Biochemist: The target is a coenzyme Q-binding protein COQ10 START domain-containing protein from an unclassified Sphingopyxis: MATDAPHWTLDKPSARALFGKSVLVNRPRTDLFAAWKVERFPEFMENVVAVEPLGGGTARWTIKGPMGREVHLVNSITESIENETISWQSEPESEIANSGEVRFADAPAGRGTYVTLILAYDPPAGKLGRLGAKLLQREPEVQARRDLHRFKQLMETGEVTSNASPSARKSESPVEPHI

The starting design is a 71-residue minibinder: SIIIIRLPPINPRTLIILVILEFENDDDVDEYEFVFEVDEGNNRLILTARFGGEVVLVVVVDDDDDDDDDD

Predicted complex (target, then binder):
């Protein structure tokens, strides 16, 4: 059944593609996983205007798209493995069907943590030739690169955000993040 | 020195995880990226991985149903 496939697999006709980017972050895996929370996404995800939790691991995203348009997505967590993986997929009301996964893995020799973002999305439906479809596919790739580099910079230096971490003790919620 | 590998049909997620694990075990890699997509004009899937801005790995996944369409 469709629900047994991983959310970012190629389970649709051949128009879908996957993009992955990995960066080494010189911080412990536990710190990086804890920072990957819906409340913090606007701090490092360049075009995220707001993320509203809706409960049950579902969240509504408002994103600045090309030409300044706002794009609305509703994404649900499909798997969350503490300190390892957070996976999501779009709900039908999302303007762009998407799924993805972020993965946290210790790098050998104490070099830090590989943070790997994998995105799958359908290009906009339409009469675009293959070249046009490839161009539209590159926009999420550019955004993913920027967001991962911003996350790395934020975690390693604190500089990307001038707002220090929330002054209250960081949430130690025993239940893990929902998107 | 690009490595080119041709494989029979494989679950794309499995292939992607294997590629991730290869890079995660290389002490010289501090960032990399990949794209897994349909090869235009052919019924094949291609994973292209880049390190340092250069393509270092290309994996071509054949479609069993497309074994005789000449290139």
């Amino acid at each position: 059944m469709a629900t047994d496939a991983p959310h970012w697999t190629l389970d649709k006709p051949s128009a879908r593609a996957l993009f992955g980017k990995s960066v080494l972050v010189n911080r412990p895996r536990t710190d990086l996983f804890a920072a990957w929370k819906v409340e913090r996404f606007p701090e490092f995800m360049e075009n995220v205007v707001a993320v509203e939790p809706l409960g049950g691991g579902t969240a509504r995203w408002t994103i600045k798209g090309p030409m300044g348009r706002e794009v609305h997505l509703v994404n649900s967590i499909t798997e969350s493995i503490e300190n390892e993986t957070i996976s999501w997929q779009s709900e039908p009301e999302s303007e762009i069907a998407n799924s993805g996964e972020v993965r946290f893995a210790d790098a050998p020799a104490g070099r830090g943590t590989y943070v790997t973002l994998i995105l799958a999305y359908d290009p906009p439906a339409g009469k675009l030739g293959r070249l046009g479809a490839k161009l539209l596919q590159r926009e999420p790739e550019v955004q993913a690169r920027r967001d991962l580099h911003r996350f790395k910079q934020l975690m390693e230096t604190g500089e990307v955000t001038s707002n220090a971490s929330p002054s209250a003790r960081k949430s130690e919620s025993p239940v893990e993040p929902h998107i | 020195s690009i490595i080119i590998i041709r494989l029979p049909p494989i679950n794309p997620r499995t292939l992607i995880i294997l590629v991730i694990l290869e890079f995660e075990n290389d002490d010289d890699v501090d960032e990399y990226e990949f794209v897994f997509e349909v090869d235009e004009g052919n019924n094949r899937l291609i994973l292209t991985a880049r390190f340092g801005g250069e393509v270092v790995l290309v994996v071509v996944v054949d479609d069993d149903d497309d074994d005789d369409d000449d290139d």

How does it sit?

Structural biologist: The binder's second strand pairs with the target's strand from Leu18 to Leu24, while its first helix lies across the target's sheet near Arg103 and Thr116. Every structure and binding outcome here is predicted rather than measured.

Biochemist: The first round swaps I20Y, E33W, E37D and V38Y. Binder Ile20 touches target Arg103 and Thr116, Glu33 salt-bridges target Lys21 and Arg145, Glu37 grazes the target, and Val38 meets its Ser14. Do they weaken the interaction?

Structural biologist: Yes, severely, by prediction; no reliable pose emerges. Lost salt bridges and added bulk are both plausible causes.

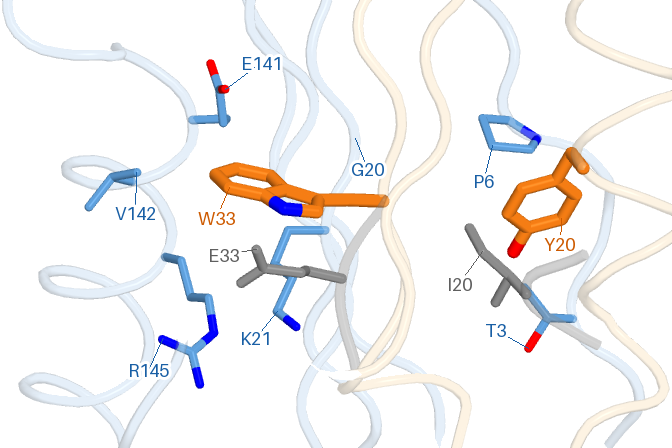
E33W and I20Y near target Lys21 and Arg145, with old side chains gray, new ones orange and target residues blue. Dashes in these pictures mark polar contacts in a single prediction; a bond that most other predictions lack is treated as absent in the text.

Biochemist: Binder Glu24 pairs with target Arg103 and touches Tyr114; Val29's backbone hydrogen-bonds to target Arg111 and Tyr114. What do E24W and V29W do to binding?

Structural biologist: They sharply weaken predicted binding, leaving the placement uncertain. Two large rings may crowd this corner.

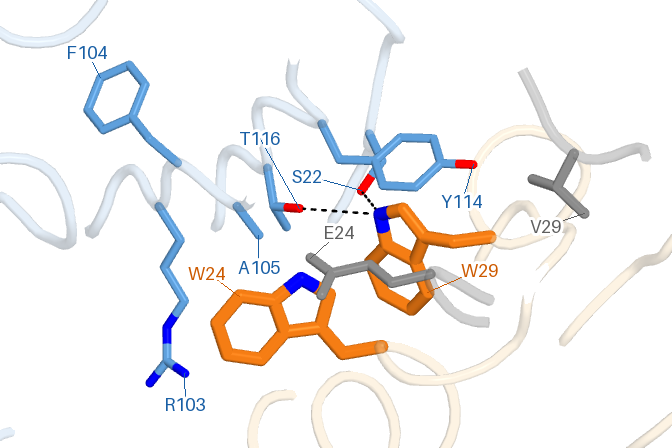
E24W and V29W near target Arg103 and Tyr114.

Biochemist: Next come L21M, E24N, F34M and E37R. Binder Phe34 rests on target Gly20, Glu24 has its salt bridge, and Leu21 and Glu37 make glancing contact. Is binding weaker or stronger?

Structural biologist: Far weaker in the prediction, with no dependable pose. Glycine leaves space that a flat ring may cover better than methionine, though no swap is isolated.

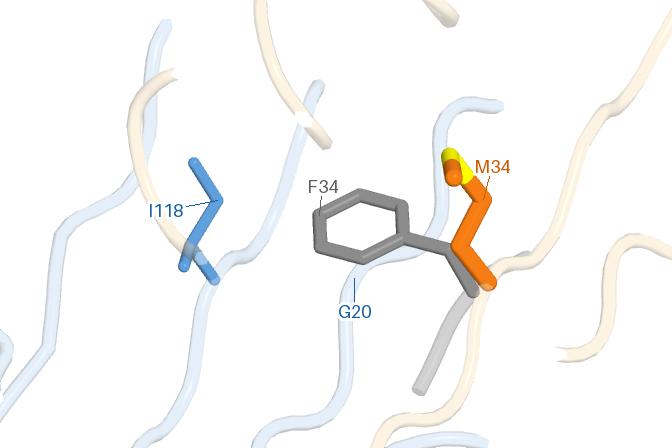
F34M beside target Gly20 and Ile118.

Biochemist: Do P12H, R13Q, E33V and V38I make the binder stickier? Its Pro12 has no steady partner, Arg13 meets target Pro6, Trp8 and Glu101, and Glu33 and Val38 sit as before.

Structural biologist: No, it is predicted to be much less sticky, and cannot be placed with confidence. Removing salt-bridging charges from both helix and strand could explain that.

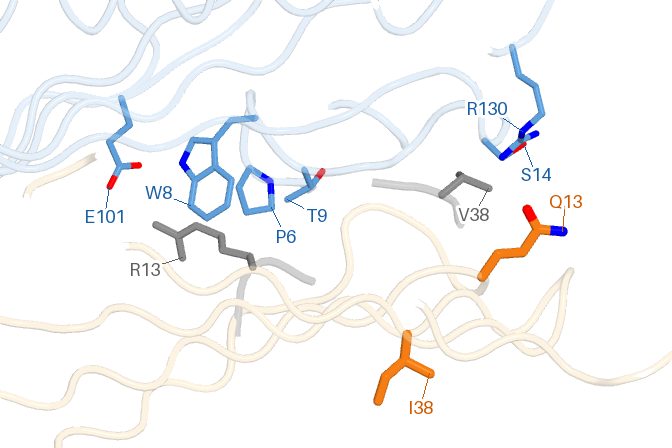
R13Q and V38I laid onto the earlier pose, near target Trp8, Ser14 and Glu101.

Biochemist: Consider I17L, D30S, E33D and F36W. Binder Ile17 lacks a steady contact, Asp30 and Phe36 pair with target Leu24 and Leu18, and Glu33 holds its salt bridges. Is binding compromised?

Structural biologist: Yes, predicted binding is worse. Ser30 and Trp36 keep the backbone pairing, and Leu17 brushes target Arg103. Asp33 loses both salt bridges and sits near the target's like-charged Glu141, suggesting that aspartate is too short here.

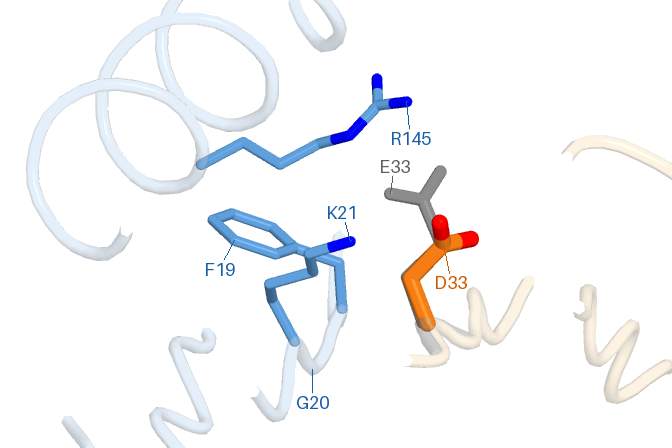
E33D near target Phe19, Lys21 and Arg145.

Biochemist: Are E24D and D26E an upgrade? Binder Glu24 reaches target Arg103, while Asp26 skims target Arg111 and Tyr114.

Structural biologist: No, a large predicted downgrade, without a trustworthy pose. Charge is conserved, so side-chain length may matter at either position.

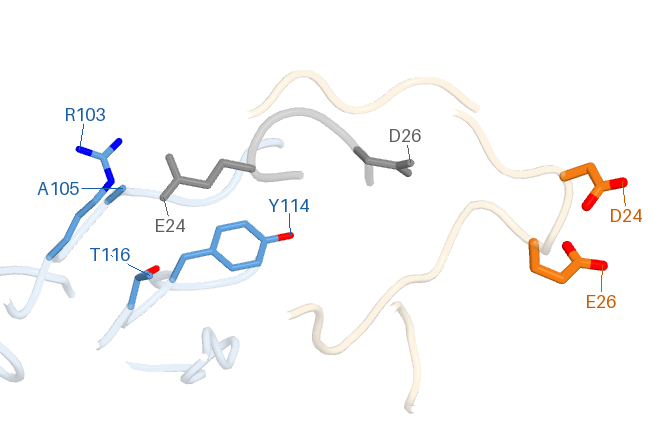
E24D and D26E laid onto the earlier pose, near target Arg103 and Tyr114.

Biochemist: R13Q and F34R replace the binder's partners for target Glu101 and Gly20. Do they weaken the interaction?

Structural biologist: Yes, greatly; the prediction finds no convincing arrangement. One swap removes a salt bridge, and the other probably puts charge where a hydrophobic ring fits better.

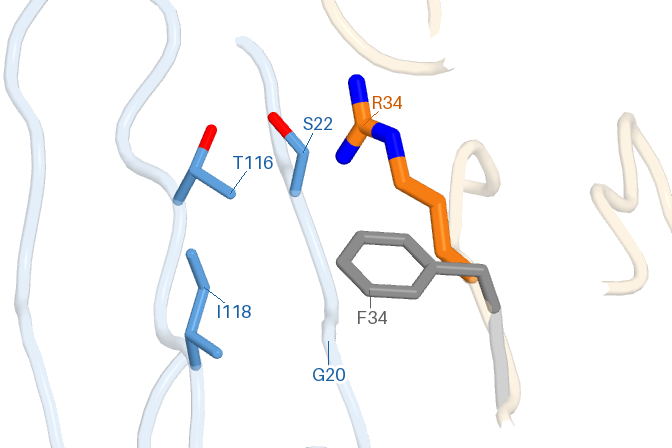
F34R laid onto the earlier pose, near target Gly20 and Ile118.

Biochemist: What do I16V, V29A, D30T and F34Y do? Binder Ile16 touches target Trp8 and Leu18; the others meet target Arg111, Leu24 and Gly20, respectively.

Structural biologist: Modelled binding falls steeply, and the pose is unresolved. Smaller hydrophobic side chains or tyrosine's added hydroxyl might spoil the packing.

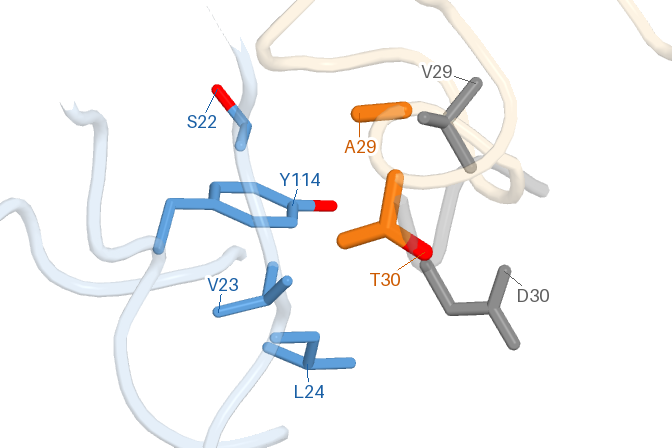
D30T and V29A near target Leu24 and Tyr114.

Biochemist: I20N and F34T change the binder residues lying on target Thr116 and Gly20. Do they weaken or strengthen binding?

Structural biologist: They weaken it heavily in the model, which offers no firm placement. Both give up hydrophobic surface that probably helps cover the target's sheet.

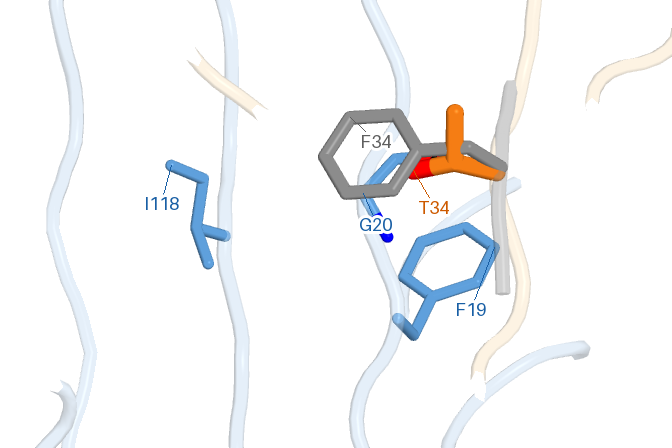
F34T near target Phe19, Gly20 and Ile118.

Biochemist: Binder Asp28 has no steady contact, and Phe36 lies against target Leu18. Do D28S and F36V make it stickier?

Structural biologist: Yes, it is predicted to be stickier, and this replaces the starting design as the current lead. Ser28 remains unengaged. Val36 keeps the pairing with target Leu18 and, along with Val38, now touches target Leu10. The smaller, strand-favoring valine may let that target loop approach, though Ser28 could contribute.

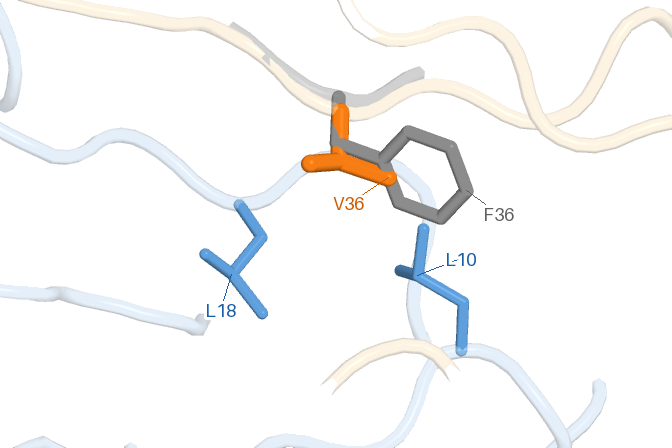
F36V beside target Leu10 and Leu18.

Biochemist: Do V29K and E31K compromise binding relative to the current lead? Binder Val29 bonds through its backbone to target Arg111, and Glu31 engages target Lys21 and His149.

Structural biologist: Yes, badly, according to the prediction, and the pose becomes unreliable. Lysines would probably be repelled by the target's Lys21 and Arg111.

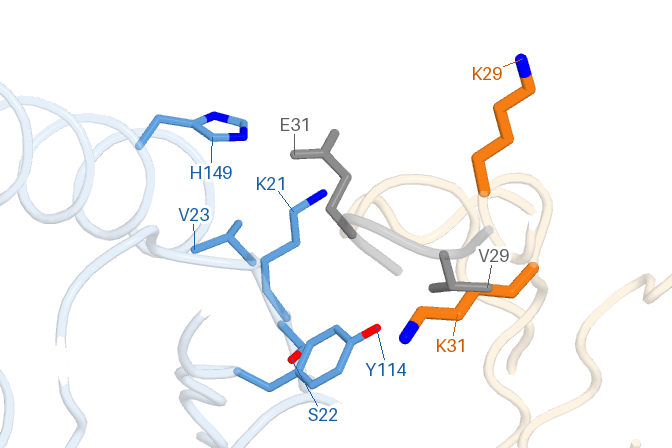
E31K and V29K laid onto the earlier pose, near target Lys21, Tyr114 and His149.

Biochemist: Binder Glu24 now touches target Tyr114 and hydrogen-bonds to Thr116, while Leu45 meets target Leu10. Are E24Q and L45I an upgrade?

Structural biologist: No, a predicted sideways move, so neither is kept. Gln24 preserves those contacts and adds a hydrogen bond to target Ser22; Ile45 still meets Leu10. Position 24 apparently needs no charge.

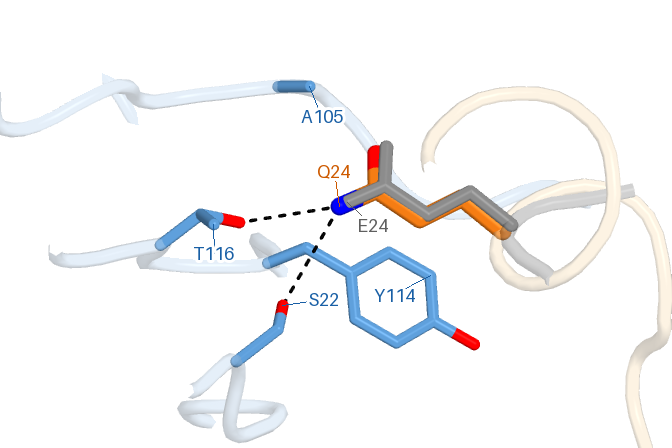
E24Q near target Ser22, Tyr114 and Thr116.

Biochemist: Do I20V and E33P weaken the interaction? Binder Ile20 now only grazes the target's sheet, while Glu33 still holds target Lys21 and Arg145.

Structural biologist: Yes, drastically in the prediction, with no credible pose. Proline is the likelier cause, since it removes the charge and tends to distort strands.

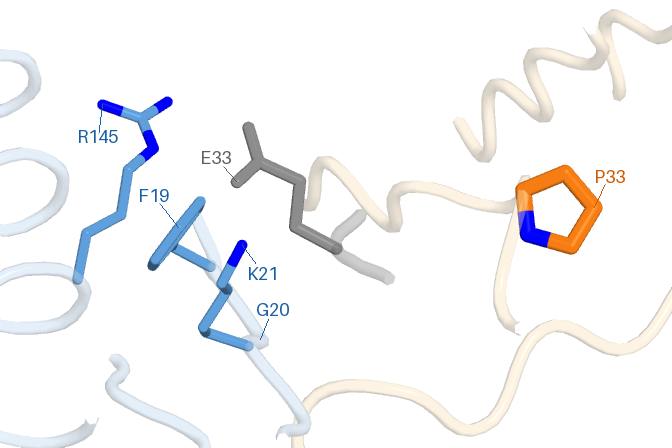
E33P laid onto the earlier pose, near target Lys21 and Arg145.

Biochemist: What do I17N, D27P, Y32F and V38I do? Binder Ile17 brushes target Arg103, Asp27 salt-bridges target Arg111, Tyr32 pairs with target Ser22, and Val38 touches target Leu10.

Structural biologist: They strengthen predicted binding, and all four enter the current lead. Asn17 hydrogen-bonds to target Arg103, Pro27 keeps a backbone bond to Arg111 without the salt bridge, and Phe32 adds packing against Tyr114. Ile38 bonds to target Arg16's backbone and touches Pro13 and Leu18. Longer strand pairing may help, but the credit cannot be divided.

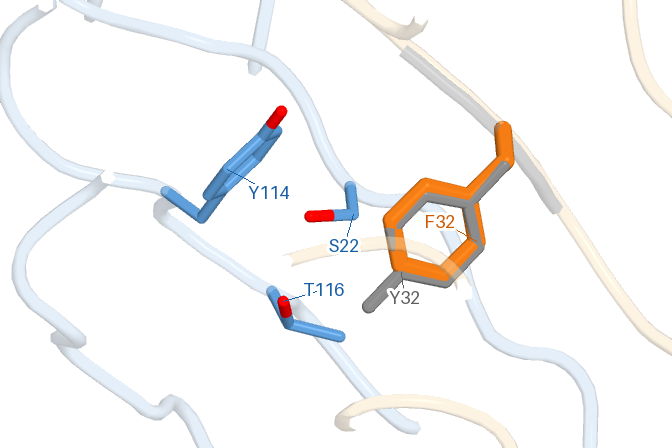
Y32F near target Ser22, Tyr114 and Thr116.

Biochemist: Take S1G, I20E, F51V and D64K. Of these binder residues, only Ile20 contacts the target, lightly, around Arg103. Is binding weaker or stronger?

Structural biologist: Neither; predicted binding is steady, and the current lead stays. Glu20 gains a salt bridge to target Arg103, while binder Asn11 loses its hydrogen bond to target Asp11. These changes may offset each other.

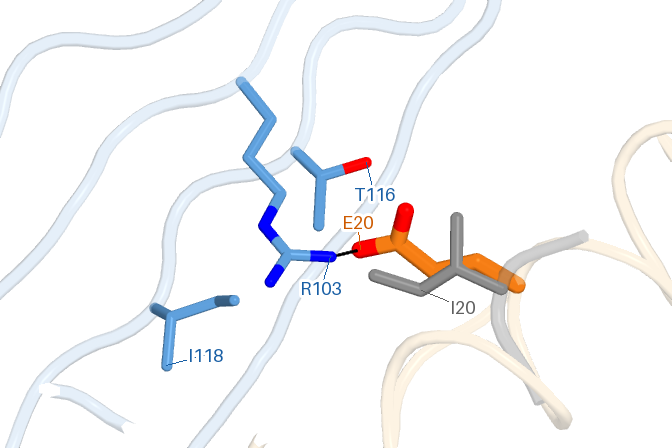
I20E near target Arg103, Thr116 and Ile118.

Biochemist: Do N17D, E24M, E37Y and D71N make it stickier? Binder Asn17 bonds to target Arg103, Glu24 touches target Tyr114, Glu37 skims target Arg16, and Asp71 has no steady partner.

Structural biologist: No, it is about equally sticky by prediction, so none is kept. Asp17 salt-bridges target Arg103, and Met24 adds contacts with Ala105 and Arg111. Binder Pro27 and Val29 lose their backbone bonds to that arginine, perhaps cancelling the gains.

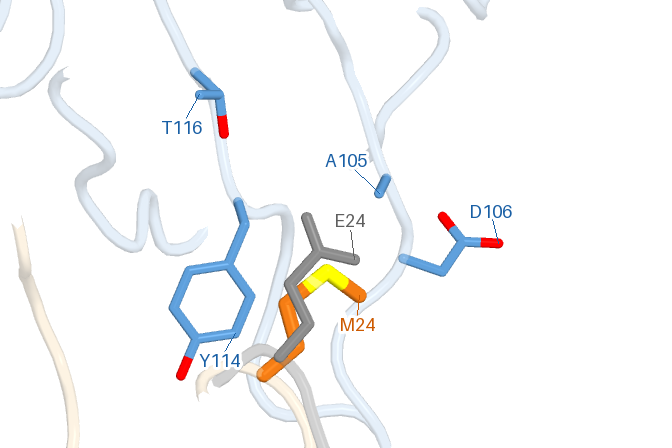
E24M near target Ala105, Tyr114 and Thr116.

Biochemist: Do R13H, I16T, E24Y and D30L compromise binding? Binder Arg13 salt-bridges target Asp11 and Glu101, Ile16 touches target Leu10 and Ile118, and Glu24 and Asp30 meet target Tyr114 and Leu24.

Structural biologist: Yes, predicted binding is far worse, and the pose shifts. Tyr24 finds target Ala105 and Thr116, and Leu30 keeps its backbone pairing. However, His13 has no steady partner and Thr16 makes only faint contact, so the helix has probably lost its anchor.

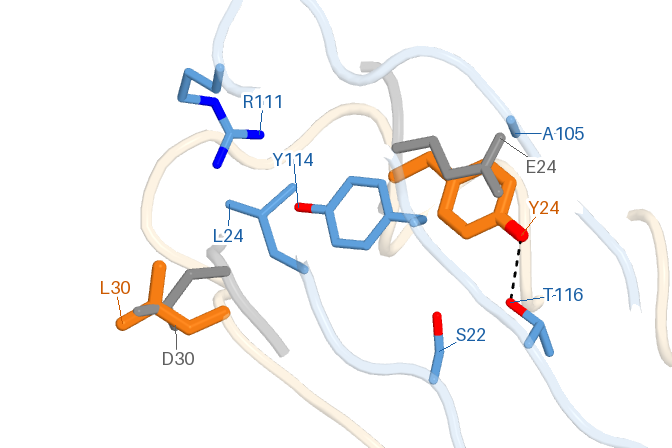
E24Y and D30L near target Leu24, Ala105 and Tyr114.

Biochemist: Are E24N, V29A, E31K and E33I an upgrade? Binder Glu24 and Val29 meet target Tyr114, Glu31 and Glu33 share target Lys21, and Glu33 also holds Arg145.

Structural biologist: No, a major predicted downgrade, leaving the binder's position in doubt. Removing both acids from this positive patch, and reversing one charge, is a likely reason.

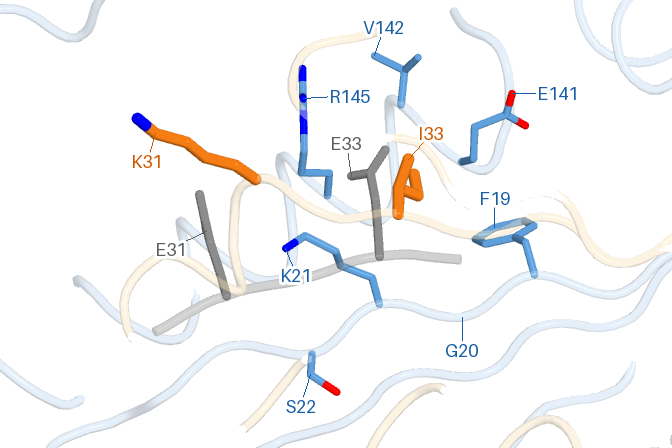
E33I and E31K near target Lys21 and Arg145.

Biochemist: Which design comes out best overall?

Structural biologist: The one carrying I17N, D27P, D28S, Y32F, F36V and V38I, which has a confidently modelled interface and far better predicted binding than the start: SIIIIRLPPINPRTLINLVILEFENDPSVDEFEFVVEIDEGNNRLILTARFGGEVVLVVVVDDDDDDDDDD

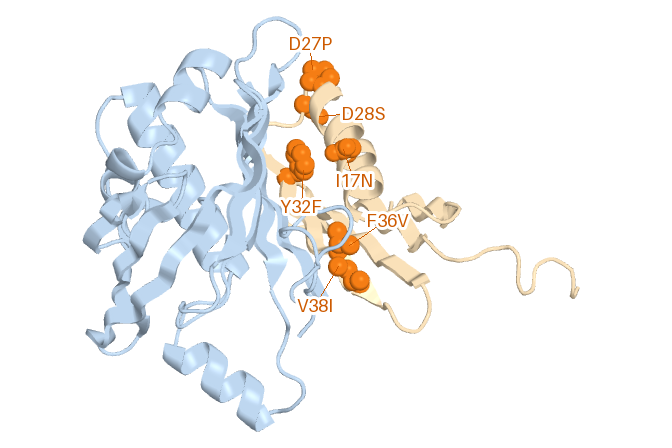
The final complex, with the target pale blue, the binder pale orange and side chains that differ from the start as orange spheres.

Biochemist: So what does this target want from a binder?

Structural biologist: The predictions favor a strand pairing with the target from Arg16 to Leu24. On the binder, Phe32, Phe34, Val36 and Ile38 supply hydrophobic packing, while Glu31 and Glu33 answer target Lys21 and Arg145. The helix favors Arg13 facing target Asp11 and Glu101, a hydrophobic Ile16, and a polar residue at 17 for target Arg103. Position 20 tolerates glutamate, and 24 takes glutamate, glutamine or methionine.

Most swaps come in groups, so individual blame is uncertain. Still, the predictions argue against replacing binder Arg13, Glu33 or Phe34, placing lysine at 29 or 31, or giving position 24 a shorter or aromatic side chain.